The target is a phage tail protein from Acetobacteraceae: MSINDAGLASASIGGIQQNVIAGSIKITQPGKNRERIATMQGLSPYAKVTYTFGKLSLTVQWVPGTSVTDLLSETDFTVELTTMDGRTFTFLECSFDKPYDVSIDEAQSELELTFNQLIES

The starting design is an antibody Fv with heavy (HC) and light (LC) chains: VH: QVQLQESGPGLVKPSQTLSLTCTVSAYESKNPRKLNWIRQHPGKGLEWIGYITGTGFTRYNPSLKSRVTISRDTSKNQFSLKLSSVTAADTAVYYCARGLRGKNTFSWGQGTTLTVSS VL: DIQMTQSPSSLSASVGDRVTITCRASQNIKFLLAWYQQKPGKVPKPLIYSASSLTSGVPSRFSGSGSGTDFTLTISSLQPEDVATYFCHQGFSILTTFGAGTKLELK

Predicted complex (target, then binder):
């Protein structure tokens, strides 16, 4: 069952509770790529290892009076999403890597962050 | 390998501003992390003061926020703490500490004692 | 702020004893708790991260357990070199907080 299907009971960014718009969550898992190293003697037994950070997209409705830019300046923080059915999704080493639109009329932002590890419990 | 070394005056008079500097190894600039100030009062536990990020964003302990400034000089591989209006209650060992990626732990400097006395 | 309450504040034990130190968070911090050891006159050293993961080079007699609000550091068989003050630390919030510490002494 996807996280969007279950609905959210709570969400926190950096330990601060946030209003995440239902159905807005998209998750791309982090990955590990291995490429064999070519040498003049043939392929090396050693591989080049690269890591692709995971991506989390979500829409946050900001509470009036809250500084949006303060939170968006954060790096290396934890995001936690808890579904109505009780599953918890913990995103470690999150960072905001892109400029974000802030709608003044609706006080909300569509956010995309990178993360290193997702733990479901 | 990142190394951290605090330096400061050792003694400051009440009502003055204390100023401490942490020198970090040049390797930090290639691998920026949150750089923290943490203090330990005599015979007591640890109190987090605040951090600065690789981009210069700062966050402070709410109990100290009105008196604290943390800043960074990347050209000198240094970051600093200023704490204004000090009293004897600010006497402590002050540590700089670098956040370790993915572990919610710190790599610590050696600490420097700062005494507030008239 | 998330308050971290450690108990006991001090404790005496004999070599070979099983030692247990607890830490309680004022709200659910999941598993995002670390333990540090600080010997007299020395800087704190990380022992455990993420509630139960041993830091490299830490003896296997140290273990951590718990999640949510209640956490435990255990030394299965106390050694003389384990005389130290032990601190817990929560990394769930960007506003970092520490426990007051537990001073461990030999009888």
């Amino acid at each position: 069952m996807s996280i969007n299907d279950a609905g959210l009971a709570s969400a926190s960014i950096g330990g601060i509770q946030q209003n995440v718009i239902a159905g807005s969550i998209k998750i791309t898992q982090p990955g590990k790529n291995r490429e064999r190293i070519a040498t003049m003697q043939g392929l090396s037994p050693y591989a080049k290892v690269t890591y692709t950070f995971g991506k989390l997209s979500l829409t946050v409705q900001w509470v009036p009076g809250t500084s949006v830019t303060d939170l968006l300046s954060e790096t290396d923080f934890t995001v936690e999403l808890t579904t109505m059915d009780g599953r918890t999704f913990t995103f470690l080493e999150c960072s905001f890597d892109k400029p974000y639109d802030v709608s003044i009329d609706e006080a909300q932002s569509e956010l995309e962050l990178t993360f290193n590890q997702l733990i479901e419990s | 390998q990142v190394q951290l070394q605090e330096s400061g005056p050792g003694l400051v008079k009440p009502s003055q501003t204390l100023s401490l500097t942490c020198t970090v190894s040049a390797y930090e600039s290639k691998n920026p992390r949150k750089l923290n100030w943490i203090r330990q009062h005599p015979g007591k536990g640890l109190e987090w003061i605040g951090y600065i990020t690789g981009t210069g964003f700062t966050r402070y302990n709410p109990s100290l926020k009105s008196r604290v400034t943390i800043s960074r000089d990347t050209s000198k591989n240094q970051f600093s703490l200023k704490l204004s209006s000090v009293t004897a209650a600010d006497t402590a060992v002050y540590y700089c500490a670098r956040g370790l990626r993915g572990k919610n732990t710190f790599s610590w400097g050696q600490g420097t004692t700062l005494t507030v006395s008239s | 702020d998330i308050q971290m309450t450690q108990s006991p504040s001090s404790l005496s034990a004999s070599v070979g004893d099983r030692v247990t130190i607890t830490c309680r968070a004022s709200q659910n911090i999941k598993f995002l708790l670390a333990w540090y050891q600080q010997k007299p006159g020395k800087v704190p050293k990380p022992l455990i991260y993420s509630a139960s993961s041993l830091t490299s080079g830490v003896p296997s007699r140290f273990s951590g357990s718990g999640s949510g609000t209640d956490f435990t550091l255990t030394i299965s068989s106390l050694q003389p070199e384990d005389v130290a003050t032990y601190f817990c630390h929560q990394g769930f919030s960007i506003l970092t907080t520490f426990g007051a510490g537990t001073k461990l002494e030999l009888k």

Numbering runs sequentially along each chain, and residues without an HC or LC label belong to the target. All structures and binding effects here are computed, not measured, and may be mistaken.

The HC sets Lys34, Tyr51, Phe57 and Arg59 around the target's loop residue Glu74, while HC Arg101 reaches Glu93. The LC lies against strand residues Thr78, Glu80, Leu92 and Ile119, and the Gly14–Gly15 loop. Each round alters the template, the best design so far.

HC Lys34 forms a salt bridge with Glu74, hydrogen-bonds to the backbone of Thr75 and Asp76, and packs against Asp76. Where does HC Lys34Thr land relative to the template?

Prediction: Far below it, with no reliable pose. Threonine is short and neutral, so it probably cannot reach the backbone or offset the acidic surroundings.

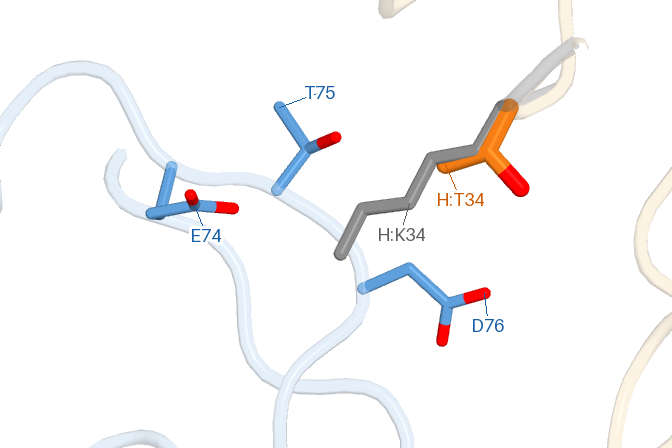
HC Lys34Thr near Glu74, Thr75 and Asp76, with the old side chain gray, the new one orange and target residues blue. Here and below, any dashes link polar atoms that lie close in one sampled model; the text follows the consensus of the predictions, so the two can differ.

Besides those HC Lys34 contacts, HC Tyr51 hydrogen-bonds to Glu74, and LC Phe31 rests on Leu92 and Ile119. Do HC Lys34His, HC Tyr51Phe and LC Phe31Trp together improve recognition?

Prediction: No, recognition worsens greatly, and placement becomes uncertain. Losing both a charge and a hydroxyl beside Glu74 is a plausible cause, but no single change can be blamed.

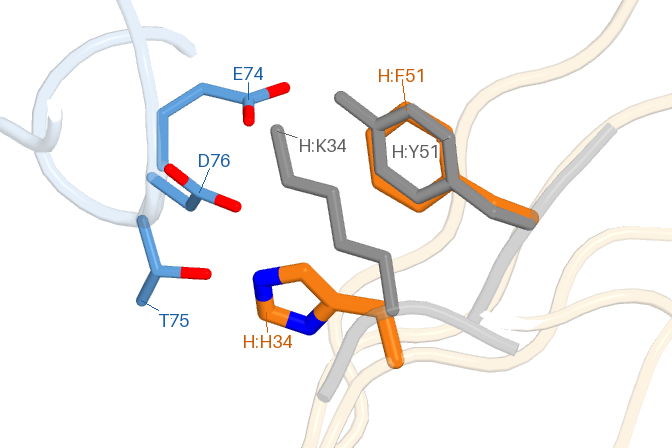
HC Lys34His and HC Tyr51Phe overlaid on the template's pose, with Glu74, Thr75 and Asp76.

HC Tyr51 bonds to Glu74, HC Arg101 pairs with Glu93, and LC Phe92 covers Gly15. Would HC Tyr51Asp, HC Arg101Pro and LC Phe92Trp leave the target bound more firmly?

Prediction: No, far less firmly, without a dependable pose. Aspartate could repel Glu74, proline could distort its loop, and tryptophan could crowd the interface; their effects cannot be separated.

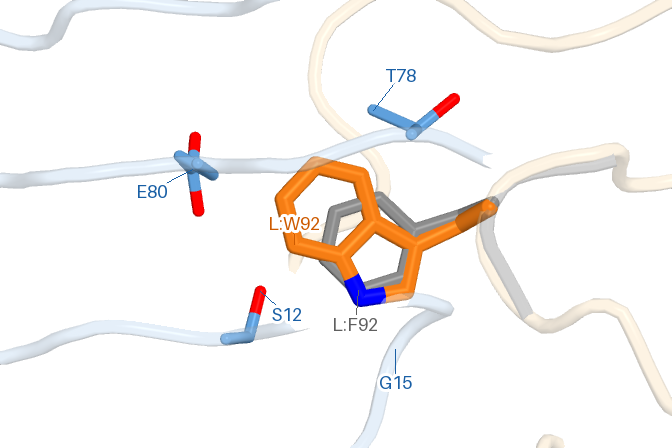
LC Phe92Trp overlaid on the template's pose, with Ser12, Gly15, Thr78 and Glu80.

LC Leu32 packs against Thr78. Where does LC Leu32Met fall relative to the template?

Prediction: On par. Methionine touches Thr78 and Leu92, while HC Arg101 loses its packing against Glu93. A similarly sized hydrophobic side chain seems to serve equally well, and the template stays.

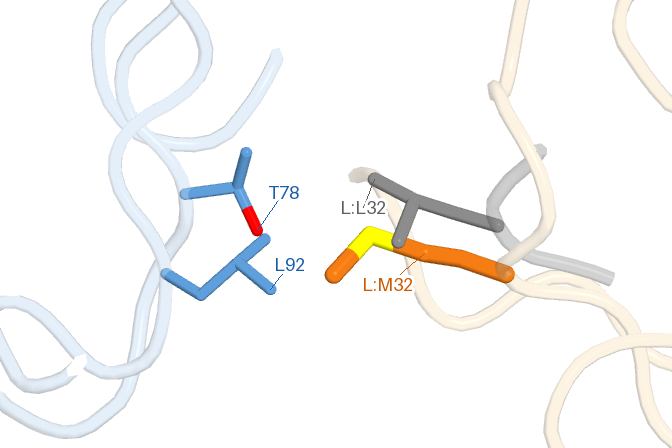
LC Leu32Met beside Thr78 and Leu92.

HC Arg101 lies against Glu93 and forms a salt bridge with it. Does HC Arg101His confer better recognition?

Prediction: No; recognition is essentially unaffected, and the change is not kept. Histidine packs against Glu93 and hydrogen-bonds to it, suggesting that this position does not need a full positive charge.

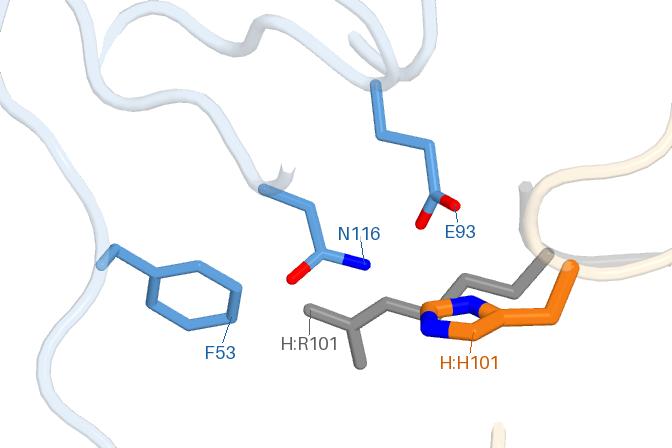
HC Arg101His with Phe53, Glu93 and Asn116.

LC Ile94 makes a backbone-to-backbone hydrogen bond with Gly14 and nestles against Gly14 and Glu74. Is the target held more firmly with LC Ile94Lys?

Prediction: No, much less firmly, and no clear pose emerges. Although Glu74 is nearby, this spot probably needs isoleucine's branched, nonpolar shape more than another charge.

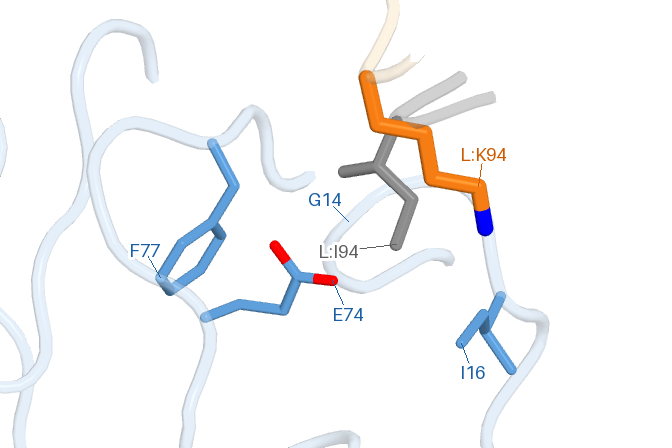
LC Ile94Lys among Gly14, Ile16, Glu74 and Phe77.

HC Arg59 forms salt bridges with Asp70 and Glu74 and packs against the latter. Where does HC Arg59Tyr land?

Prediction: Far below the template, with its position unresolved. Tyrosine offers bulk and a hydrogen bond donor, but these apparently cannot replace a positive charge on this acidic patch.

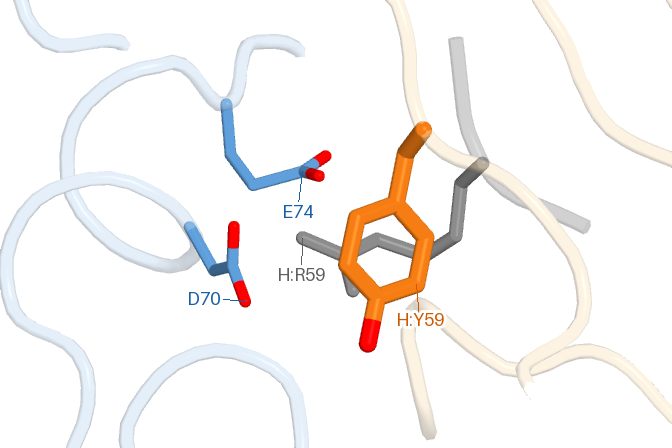
HC Arg59Tyr facing Asp70 and Glu74.

HC Arg59 pairs with Asp70 and Glu74, LC Phe31 contacts Leu92 and Ile119, and LC Ile94 meets Gly14 and Glu74. Does combining HC Arg59Asp, LC Phe31Glu and LC Ile94Tyr improve recognition?

Prediction: No, it worsens sharply, leaving no trustworthy pose. Charge repulsion, lost hydrophobic contact and crowding could each contribute.

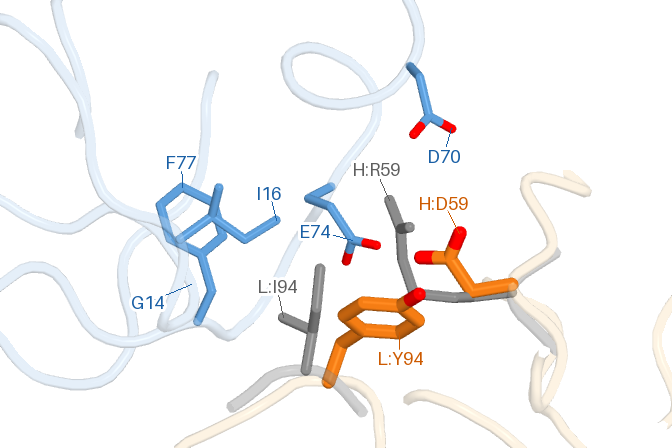
LC Ile94Tyr and HC Arg59Asp overlaid on the template's pose, with Gly14, Ile16, Asp70, Glu74 and Phe77.

Would HC Arg59Gly, at that same partner of Asp70 and Glu74, give a firmer hold than the template?

Prediction: No, a far weaker one, with no settled placement. Glycine adds no bulk, so the shared problem at this position is likely the missing arginine rather than a clash.

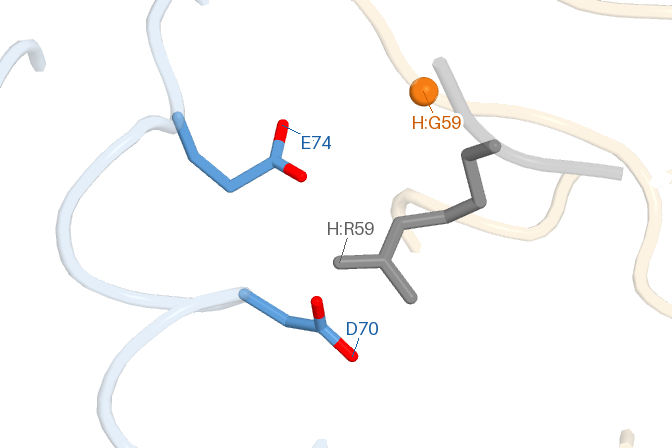
HC Arg59Gly opposite Asp70 and Glu74.

Where does LC Leu32Gly, replacing the side chain that rests on Thr78, stand against the template?

Prediction: Below it, and the pose is uncertain. Since methionine is tolerated, the likely cost is an unfilled space over the strand.

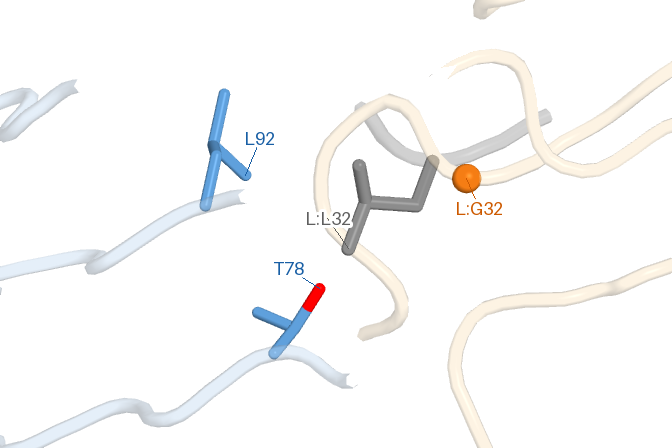
LC Leu32Gly near Thr78 and Leu92.

LC Ile94 sits against Gly14 and Glu74, its backbone bonded to Gly14. Does LC Ile94Ala improve recognition?

Prediction: No, recognition falls steeply, with no convincing pose. Alanine could in principle keep the backbone bond, which suggests that the side chain's packing matters too.

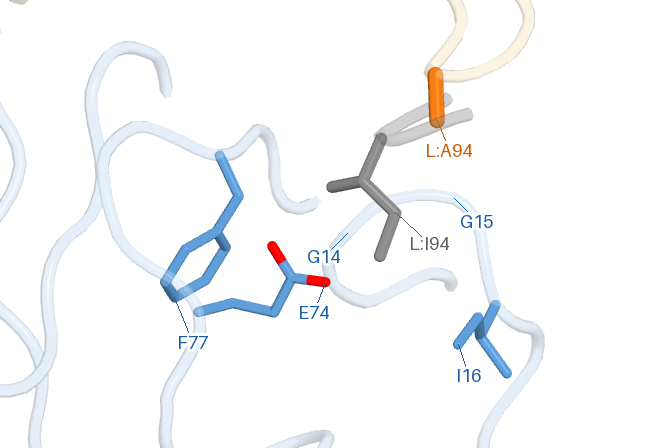
LC Ile94Ala with Gly14, Gly15, Ile16, Glu74 and Phe77.

LC Lys30 packs against Glu80 and forms a salt bridge with it. Does LC Lys30Val leave the target bound more firmly?

Prediction: Yes, more firmly, and this becomes the template. Valine keeps the packing but gives up the salt bridge. The contacts alone do not explain the gain; perhaps a compact side chain settles against the strand more easily than flexible lysine.

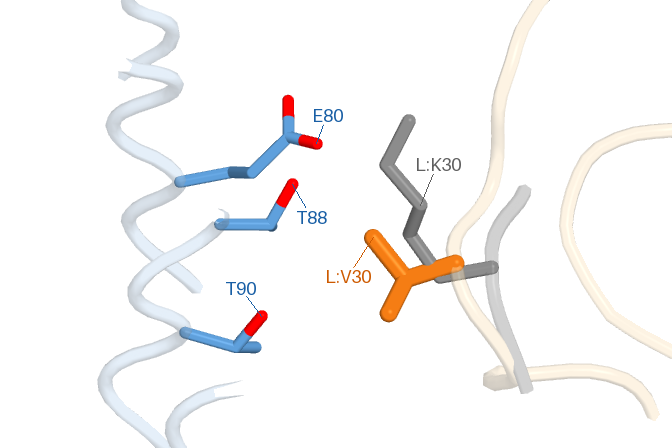
LC Lys30Val beside Glu80, Thr88 and Thr90.

In this template, LC Ile94 touches Ile16 as well as Gly14 and Glu74, and retains its backbone bond. Where does LC Ile94Pro land?

Prediction: Far below the template, lacking a reliable pose. Proline restricts the backbone and, like the other replacements here, probably fails to reproduce isoleucine's fit.

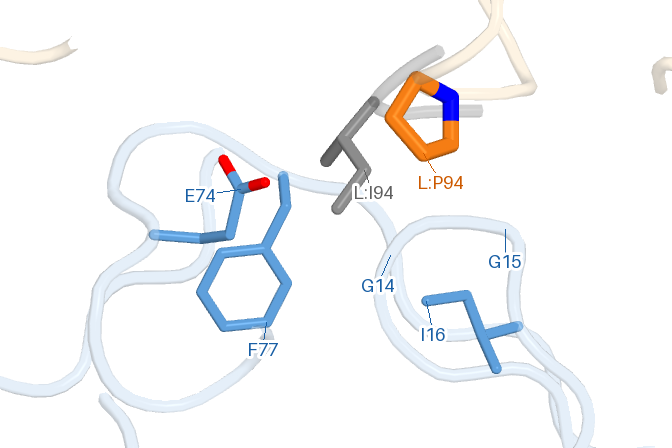
LC Ile94Pro among Gly14, Gly15, Ile16, Glu74 and Phe77.

HC Tyr51 donates a hydrogen bond to Glu74. Does HC Tyr51Trp confer better recognition?

Prediction: No, recognition is much worse, and placement is doubtful. Tryptophan has a donor too, but its larger ring probably cannot present it where tyrosine's hydroxyl sits.

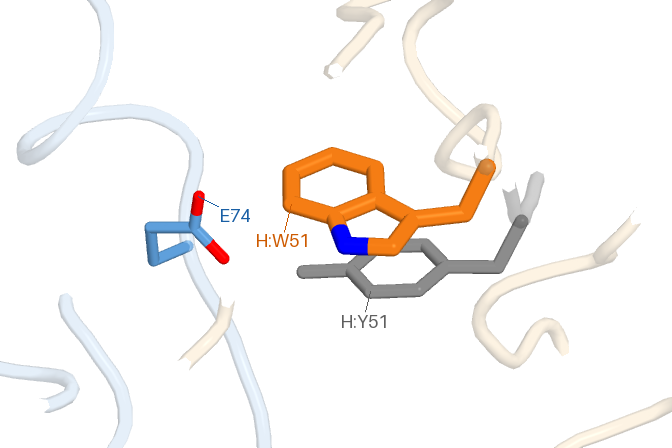
HC Tyr51Trp next to Glu74.

HC Thr53 only grazes Thr75. Is the target held more firmly with HC Thr53Asn?

Prediction: Yes, more firmly, and the change is carried forward. Asparagine hydrogen-bonds to Thr75 and the Ser73 backbone, likely because its amide reaches farther than threonine's hydroxyl. HC Tyr51 gains packing against Glu74, while HC Arg59 loses its bridge to Asp70, which therefore seems dispensable.

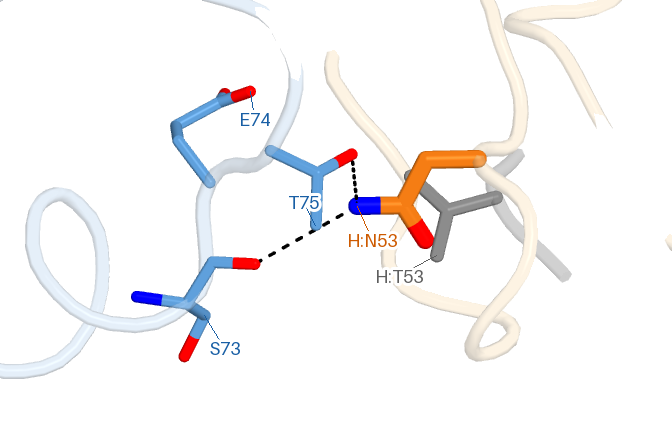
HC Thr53Asn alongside Ser73, Glu74 and Thr75.

HC Arg101 pairs with Glu93, HC Asn104 has no lasting target contact, and LC Gly91 brushes Thr78. Where does the variant with HC Arg101Tyr, HC Asn104Gln and LC Gly91Ser land?

Prediction: Above the template, so all three are kept. HC Gln104 hydrogen-bonds to Glu93, HC Tyr101 only skims Glu93 and Asn116, and LC Ser91 still just brushes Thr78. The new bond may compensate for the lost salt bridge, but credit belongs to the set.

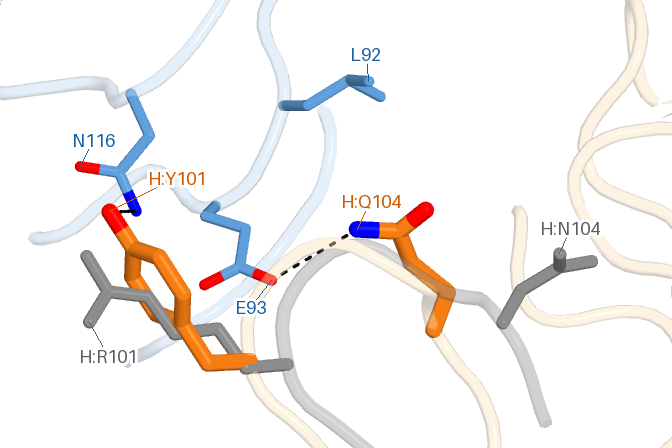
HC Arg101Tyr and HC Asn104Gln with Leu92, Glu93 and Asn116.

HC Tyr51 now both packs against Glu74 and hydrogen-bonds to it. Does HC Tyr51Ile improve recognition?

Prediction: No, it deteriorates greatly, and no dependable pose remains. Isoleucine cannot donate a side-chain hydrogen bond, supporting the idea that Glu74 needs a precisely placed hydroxyl here.

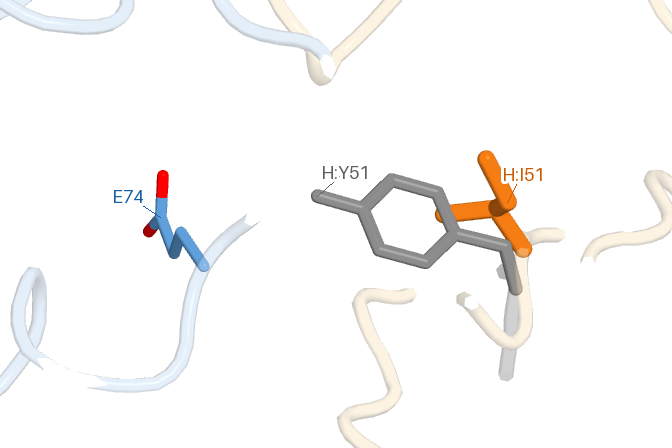
HC Tyr51Ile beside Glu74.

The best design carries HC Thr53Asn, Arg101Tyr and Asn104Gln with LC Lys30Val and Gly91Ser, and is predicted to bind far better than the start: VH: QVQLQESGPGLVKPSQTLSLTCTVSAYESKNPRKLNWIRQHPGKGLEWIGYINGTGFTRYNPSLKSRVTISRDTSKNQFSLKLSSVTAADTAVYYCARGLYGKQTFSWGQGTTLTVSS VL: DIQMTQSPSSLSASVGDRVTITCRASQNIVFLLAWYQQKPGKVPKPLIYSASSLTSGVPSRFSGSGSGTDFTLTISSLQPEDVATYFCHQSFSILTTFGAGTKLELK

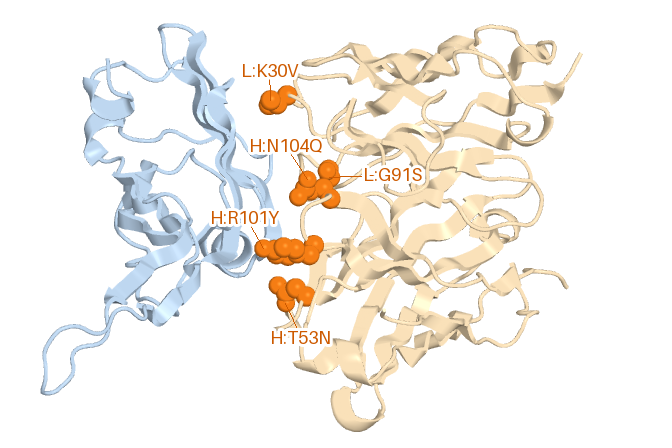
The final complex, with the target pale blue, the binder pale orange and the changed side chains as orange spheres.

In this confidently modelled interface, the predictions favor surrounding Glu74 with long, positive side chains at HC Lys34 and HC Arg59 and a hydroxyl at HC Tyr51. HC Phe57 packs alongside, and the amide of HC Asn53 secures Ser73 and Thr75. Glu93 accepts more varied partners: here it meets HC Gln104, the HC Gly102 backbone and HC Arg33, which also bridges to Asp76.

On the LC, the predictions favor nonpolar packing: Ile94 at the target's Gly14 loop, leucine or methionine at LC position 32 over Thr78 and Leu92, and compact LC Val30, which ends up against Thr88. LC Phe31 covers Thr90 and Ile119, and LC Phe92 covers Gly15 and Glu80, though neither is changed in isolation.

The predictions argue against removing the charges or hydroxyl around Glu74, replacing LC Ile94, or stripping LC position 32 to glycine. Salt bridges to Asp70 and Glu80 appear optional, whereas the network around Glu74 should be preserved.